# Mutating a minibinder against RaiA

The surface covered by this 80-residue minibinder lay near the N-terminus of RaiA, a ribosome-associated translation inhibitor from Betaproteobacteria. It comprised a β-strand, the loop after it and the start of a helix. All structures and binding outcomes described here were computed rather than measured.

Target sequence: MNLSISAHHVNVTEAIESYLRNKMNRIARHFEHSIDINIILSISKHEHKAEAKLHFYGRDLFCESVELNLYKAIDDLVIKADRKILKLKNQVKRYSTESIRRRQVATEPA

Starting binder: SIFMRTVRLSNSKKGWKFFRKMSKFLVELREEAESEEKPPPTPPMNLKGDFGPSKITVEVPEEYKEKVEKKIDEILKELQ

Modelled complex:
């Protein structure tokens, strides 16, 4: 897992770091290969925003959450990410199988 | 104008310690600026950490360069 975090007006305490890392590690365990996870945390008055970009099998997944609490924003973000990951994994499995068979037929002309 | 500095740390633990300390400092610096009698619009203060290698980028308005550079050097000295 390659984790990138951007903080905009957010004090990332040890507790927030641990919470975020634990949740992101759980997401990363769904994959055999390293994935790139880019997180943006921002706070404005009463809105705690968490955004994620995950790079998975050459594709990008985007999700975001806005809550009154940063932990709740991270929780909701993880739920949304899990749903999108499951959907993408099913799509990639189908296309990967077709791509392999079609590549075996293609040859260079002489 | 924007001041930007990238800091590389030798391991993940040092990278996270730097990131946490700097994030706290930038929040405090912003709060100090906003406490003035006629505070300006909130200045952009950004912190990005890449933990695949430990690379931290700090981005602040130029007028905060001296304060931020002093804090960076202080934290790096603590983390040796």
């Amino acid at each position: 897992m390659n984790l990138s975090i951007s903080a905009h007006h957010v004090n990332v305490t040890e507790a927030i770091e641990s919470y975020l890392r634990n949740k992101m590690n759980r997401i990363a365990r769904h994959f055999e290969h390293s994935i790139d996870i880019n997180i943006i945390l921002s706070i404005s008055k009463h809105e705690h925003k968490a955004e994620a970009k995950l790079h998975f099998y050459g594709r990008d997944l985007f999700c975001e959450s806005v809550e009154l609490n940063l932990y709740k924003a991270i929780d909701d973000l993880v739920i949304k990410a899990d749903r999108k990951i499951l959907k993408l994994k099913n799509q990639v499995k189908r296309y990967s199988t077709e791509s392999i068979r079609r590549r075996q037929v293609a040859t260079e002309p002489a | 104008s924007i001041f930007m500095r990238t800091v590389r740390l030798s391991n993940s633990k040092k990278g996270w310690k730097f990131f946490r300390k700097m994030s706290k400092f930038l929040v405090e610096l912003r709060e100090e600026a906003e406490s003035e009698e006629k505070p300006p619009p909130t200045p952009p203060m950004n912190l990005k950490g890449d933990f695949g290698p430990s690379k931290i980028t700090v981005e602040v308005p130029e007028e905060y360069k001296e304060k931020v550079e002093k804090k960076i050097d202080e934290i790096l000295k603590e983390l040796q």

Binder residues Leu47, Gly49 and Phe51, in and just beyond the second strand, formed backbone hydrogen bonds with target Ala7, Ile5 and Leu3, respectively. From the binder's first helix, Trp16 and Phe19 covered nonpolar side chains of that target strand, while Arg20, Ser23, Lys24, Val27 and Arg30 met the target loop from His9 to Thr13.

Each round mutated the best design so far, called the reference, and was judged against it. The starting binder was the first reference.

## Round 1: V27Q/L47V/G49I

V27Q/L47V/G49I was predicted to weaken binding greatly. In the reference, binder Val27 rested against target His9, Val10 and Asn11, while binder Leu47 and Gly49 paired with the target strand. The variant could not be placed reliably on RaiA, so its contacts were unknown and no single mutation could be blamed.

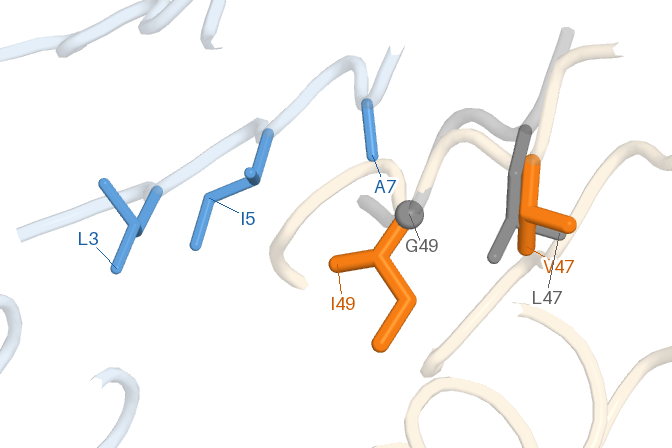
G49I and L47V overlaid on the reference pose near target Leu3, Ile5 and Ala7, with old side chains gray, new ones orange and target residues blue. In every panel, a dashed line is a polar contact in that particular model; the description keeps to bonds found in a majority of the models.

## Round 2: V27Q/K48H

The predicted binding outlook for V27Q/K48H was strongly negative. Binder Lys48 had only grazed target Ser4, Ile5 and Ser6, and the variant had no dependable pose. Suspicion fell on the recurring V27Q, which replaced a compact nonpolar group with a longer, polar one.

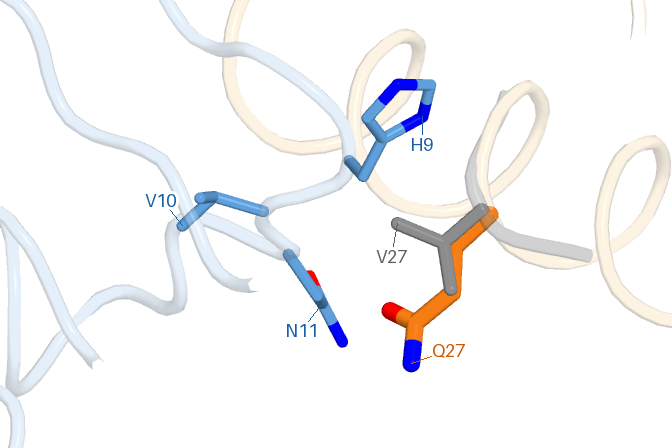
V27Q overlaid on the reference pose beside target His9, Val10 and Asn11.

## Round 3: W16Y/V27A/F51K

The W16Y/V27A/F51K binder was expected to bind far more weakly than the reference. Binder Trp16 had bridged the target's strand and helix, touching Leu3, Ile5, Glu17 and Arg21. Shrinking both it and Val27 may have cost packing, but the new arrangement was uncertain, and F51K also exchanged a ring for a positive charge.

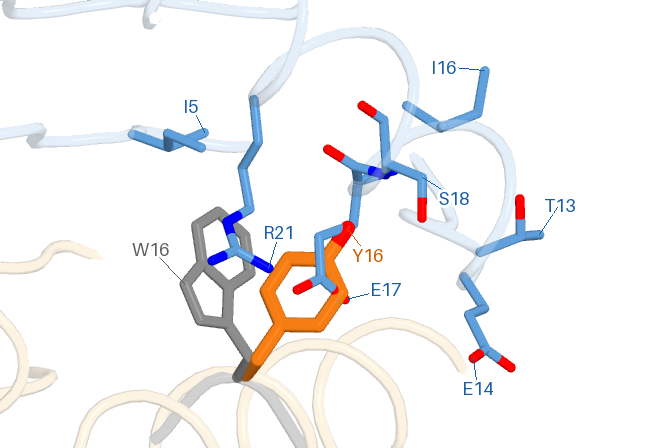
W16Y overlaid on the reference pose, with target residues including Ile5, Glu17 and Arg21.

## Round 4: K24M/K48Q

K24M/K48Q sharply weakened predicted binding. Binder Lys24 had leaned on target Asn11, whereas Lys48 made only glancing contact. Both mutations removed a positive charge, yet neither lysine had formed a salt bridge with RaiA. No reliable complex emerged, and the old contacts did not explain so large a loss.

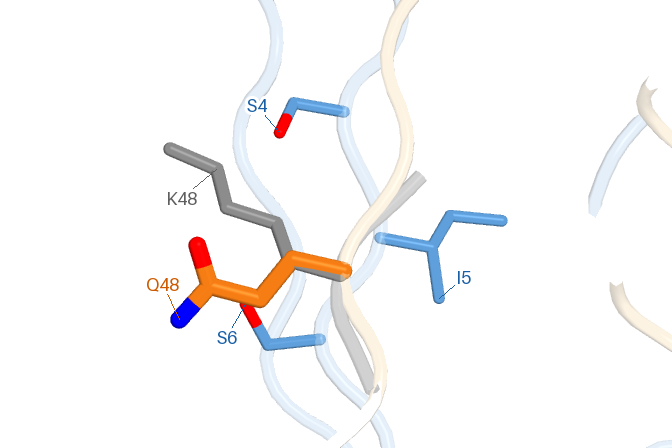
K48Q overlaid on the reference pose beside target Ser4, Ile5 and Ser6.

## Round 5: R20K/M45Q

For R20K/M45Q, the binding forecast was much poorer. Binder Arg20 had lain along target Val12, Thr13 and Glu14 and formed a salt bridge with Glu17, while binder Met45 hardly reached the target. Lysine kept the charge but lacked arginine's broad, flat guanidinium group. That shape may have mattered, although the variant's placement was too uncertain to tell.

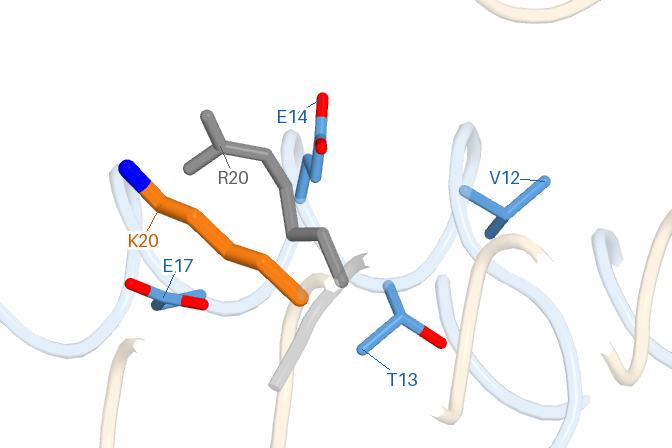
R20K with target Val12, Thr13, Glu14 and Glu17.

## Round 6: S23R/F51Q

With S23R/F51Q, the binder was predicted to hold RaiA much less tightly than the reference did. Binder Ser23 had sat close enough to hydrogen-bond to the backbone of target Val12, so arginine plausibly needed more room than was available. No trustworthy pose confirmed this, and losing the binder's Phe51 ring could have contributed.

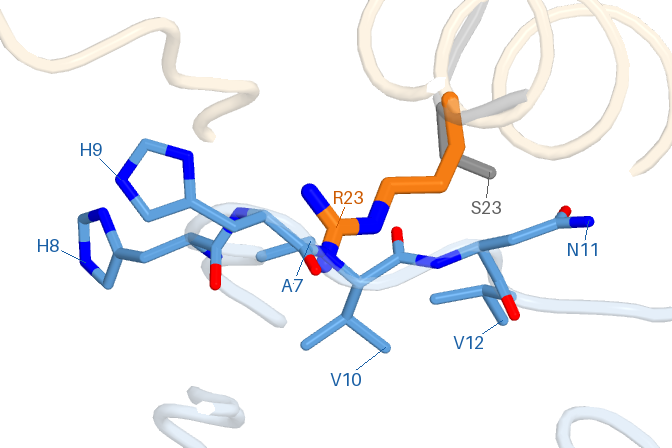
S23R overlaid on the reference pose beside target Ala7 through Val12.

## Round 7: F19Y/S23D

F19Y/S23D was computed to weaken binding severely. Binder Phe19 had nestled among target Ile5, Ala7 and Val12. The mutations added a hydroxyl by this nonpolar patch and a charge where Ser23 had met the target backbone. Stripping water from either group could have been costly, but the new contacts were unresolved.

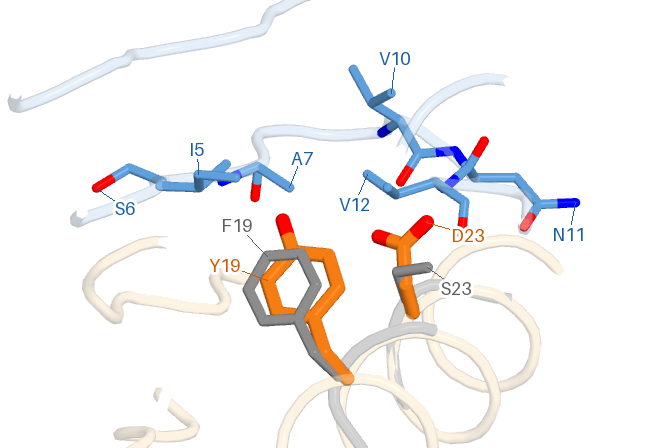
F19Y and S23D overlaid on the reference pose, with target residues including Ile5, Ala7 and Val12.

## Round 8: R20Y/T42V/P43A

The modelled binding outlook for R20Y/T42V/P43A was very unfavorable. Tyrosine could not reproduce binder Arg20's salt bridge to target Glu17, and the other mutations altered a binder loop beside target His9. Either change might have mattered, and no credible pose distinguished them. The starting binder remained the reference.

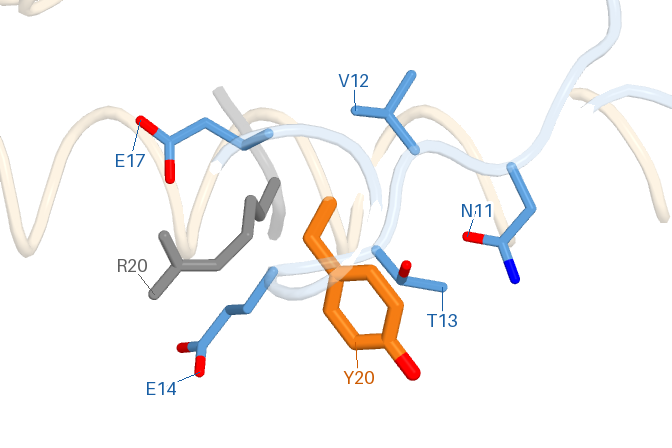
R20Y with target Asn11, Val12, Thr13, Glu14 and Glu17.

## Round 9: N46W/K48H

The N46W/K48H binder was predicted to bind more strongly than the reference. Binder Asn46 had touched and hydrogen-bonded to target His8. Tryptophan gave up that bond but spread across target Ser6, Ala7, His8 and Ile40. Binder His48 settled against target Ser6 and hydrogen-bonded to it, where lysine had scarcely made contact.

Broader coverage of the target's strands apparently outweighed the losses, which included a hydrogen bond from binder Asp50 to target Ser4. Neither mutation could be credited alone, though the presence of K48H here cast further suspicion on V27Q in round 2. Both mutations were carried into the new reference.

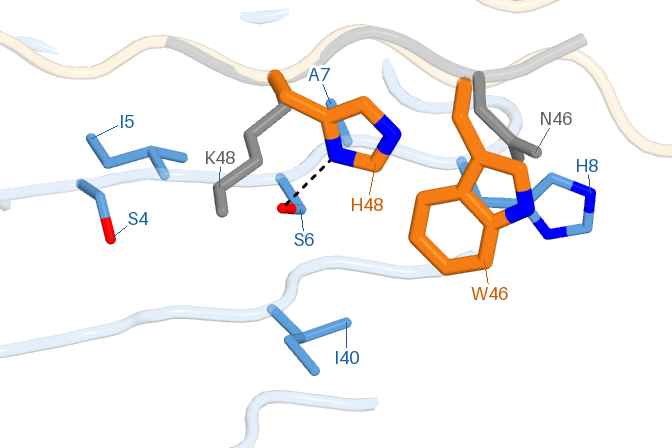
N46W and K48H with target Ser4 through His8 and Ile40.

## Round 10: L47V/G49I/F51E

L47V/G49I/F51E strengthened predicted binding. All three binder positions kept their backbone hydrogen bonds to the target strand. Ile49 added packing against target Ile5, using a side chain that glycine lacked. Binder Phe51 had touched that same Ile5 in the reference, whereas Glu51 lay against target Leu3 and formed a salt bridge with target Arg21.

One reading was that isoleucine took over the nonpolar contact while glutamate supplied a complementary charge. L47V and G49I had also appeared in round 1, on another background and with V27Q, so a losing combination had not ruled out its members. All three mutations joined the reference.

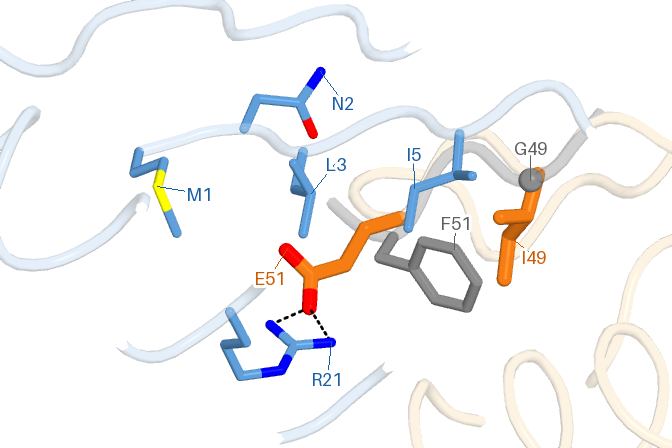
F51E and G49I with target Met1, Asn2, Leu3, Ile5 and Arg21.

## Round 11: W16H/M45P/V47F

For W16H/M45P/V47F, the predicted effect on binding was strongly negative. Histidine offered less surface than binder Trp16 to target Leu3 and Ile5. Proline at binder position 45 and a bulky ring at 47 might also have disturbed pairing with target Ala7. With no reliable pose, these remained possibilities.

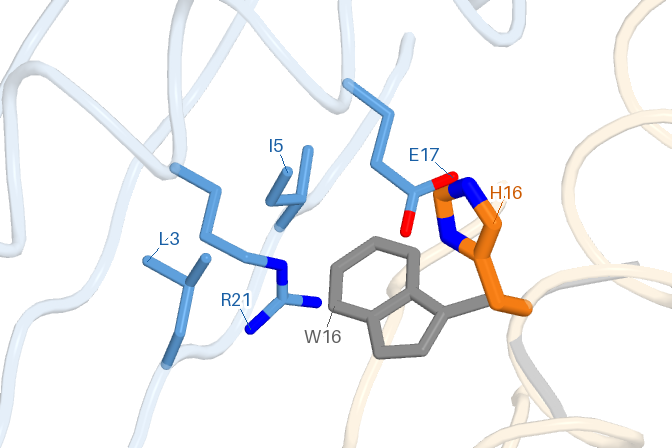
W16H overlaid on the reference pose beside target Leu3, Ile5, Glu17 and Arg21.

## Round 12: F3Y/V27Q/M45I

The F3Y/V27Q/M45I binder was expected to bind far more weakly than the reference. Binder Phe3 had no consistent target contact and Met45 only a marginal one. Disturbing Val27's fit against the target loop was the simplest explanation, though the complex was unresolved and effects on the binder's own fold remained possible.

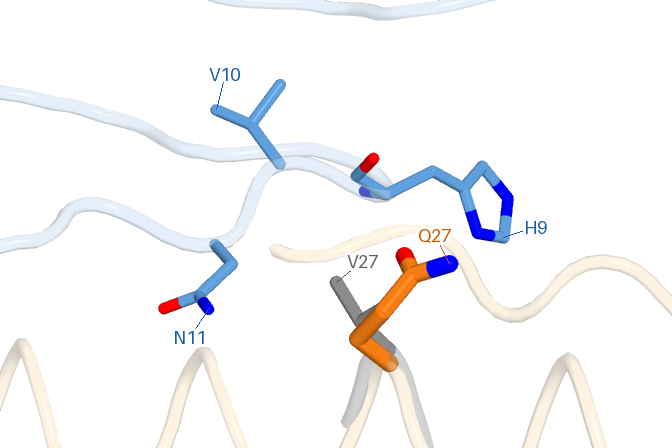
V27Q overlaid on the reference pose near target His9, Val10 and Asn11.

## Round 13: T42A/M45I/W46S

T42A/M45I/W46S greatly weakened modelled binding. In this reference, binder Thr42 and Met45 made little or no target contact, whereas Trp46 covered target Ser6, Ala7, His8 and Ile40. Serine was probably too small to replace that coverage, although it was not tested alone and the variant's position was uncertain.

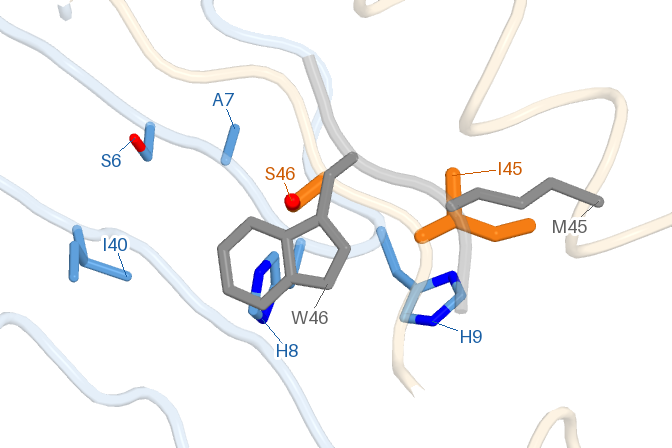
W46S and M45I with target Ser6 through His9 and Ile40.

## Round 14: F18L/D50N

The predicted binding outlook for F18L/D50N was roughly neutral. Binder position 18 made no lasting target contact as either residue. Binder Asp50 had skimmed target Asn2, Leu3 and Ser4, and asparagine still brushed the last two. Such peripheral roles were consistent with the result, and the reference was kept.

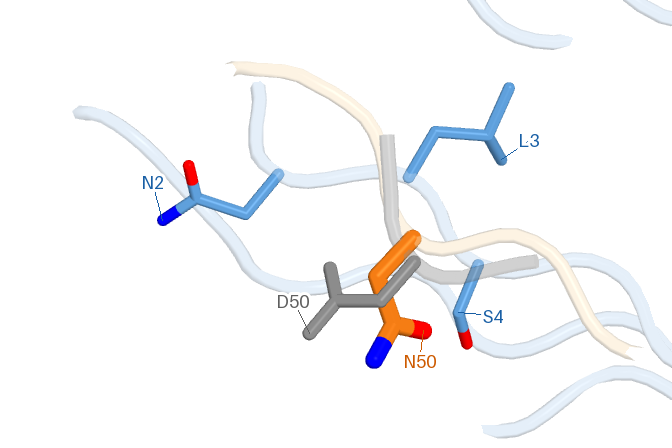
D50N with target Asn2, Leu3 and Ser4.

## Round 15: F3Y/V27Q/D50N

With F3Y/V27Q/D50N, the binder was computed to bind much more weakly than the reference. Binder Gln27 still touched target His9 and Asn11 but lost valine's contact with Val10. Binder Tyr3 made no regular target contact, and Asn50 gained a hydrogen bond to target Ser4. Because D50N had been tolerated in round 14, the lost nonpolar contact seemed the likeliest cause, although an indirect effect of F3Y was not excluded.

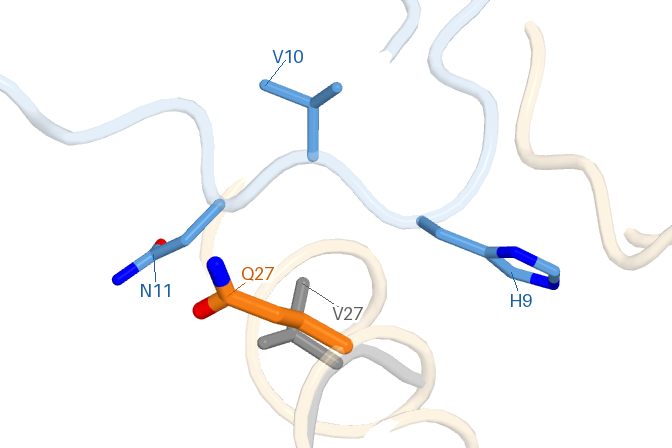
V27Q with target His9, Val10 and Asn11.

## Round 16: K24E/P44G/V47L

K24E/P44G/V47L was predicted to weaken binding drastically. It reversed the binder's charge beside target Asn11, replaced a rigid loop proline near target His8 with flexible glycine, and restored the original leucine opposite target Ala7. Leucine had supported strand pairing before, making the other mutations plausible suspects, but no dependable pose settled the matter.

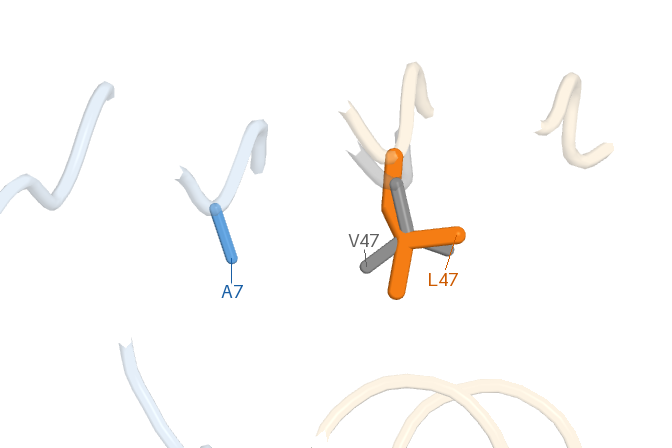
V47L overlaid on the reference pose beside target Ala7.

## Round 17: R20W/V27A/E51D

For R20W/V27A/E51D, the binding forecast was far worse. Tryptophan removed the binder's charge facing target Glu17, aspartate shortened its reach toward target Arg21, and alanine offered less surface to the target loop. Both salt bridges and some packing may have suffered, but the variant could not be positioned with confidence. The reference stood.

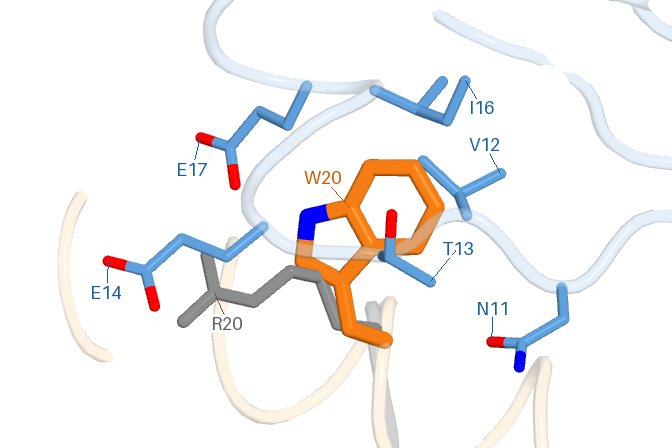
R20W overlaid on the reference pose, with target residues including Val12, Thr13, Glu14 and Glu17.

## The resulting design

The best design came from round 10 and carried N46W/L47V/K48H/G49I/F51E. Its predicted binding was far better than the starting binder's, and its interface was modelled with confidence.

Final binder: SIFMRTVRLSNSKKGWKFFRKMSKFLVELREEAESEEKPPPTPPMWVHIDEGPSKITVEVPEEYKEKVEKKIDEILKELQ

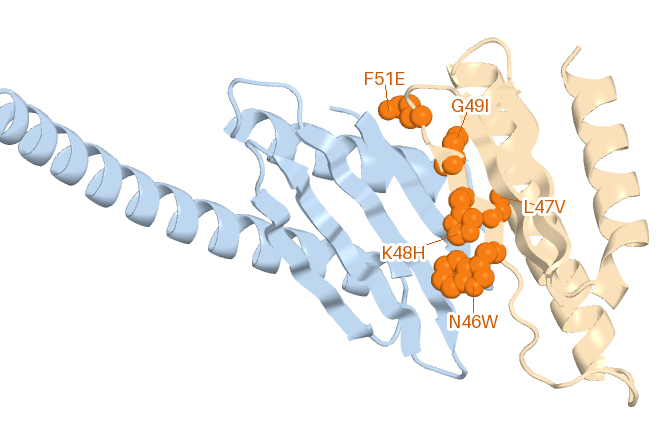
The whole final complex, with the target pale blue, the binder pale orange and side chains that differ from the start as orange spheres.

## What RaiA wanted from a binder

The predictions favored a binder that paired its backbone with target Leu3, Ile5 and Ala7 and added side-chain contacts along that strand. The best combination placed a broad aromatic at binder position 46 over target His8 and Ile40, valine at 47, a hydrogen-bonding histidine at 48 by target Ser6, a branched nonpolar residue at 49 against target Ile5, and glutamate at 51 facing target Arg21. These arrived in groups, so their individual worth was unknown.

On the binder helix, the predictions favored keeping large aromatics at 16 and 19 over the nonpolar patch, arginine at 20 opposite target Glu17, and small Ser23, Lys24 and compact Val27 along the target loop. Binder Arg30 hydrogen-bonded to target His9 but was never varied, while positions 18 and 50 tolerated modest changes.

The changes to avoid, all inferred from combined mutations, were shrinking binder Trp16 or Trp46, adding polarity at 19, putting bulk or charge at 23, and replacing Arg20 or Lys24. The most repeated warning concerned binder Val27: every variant with glutamine or alanine there was predicted to bind far more weakly.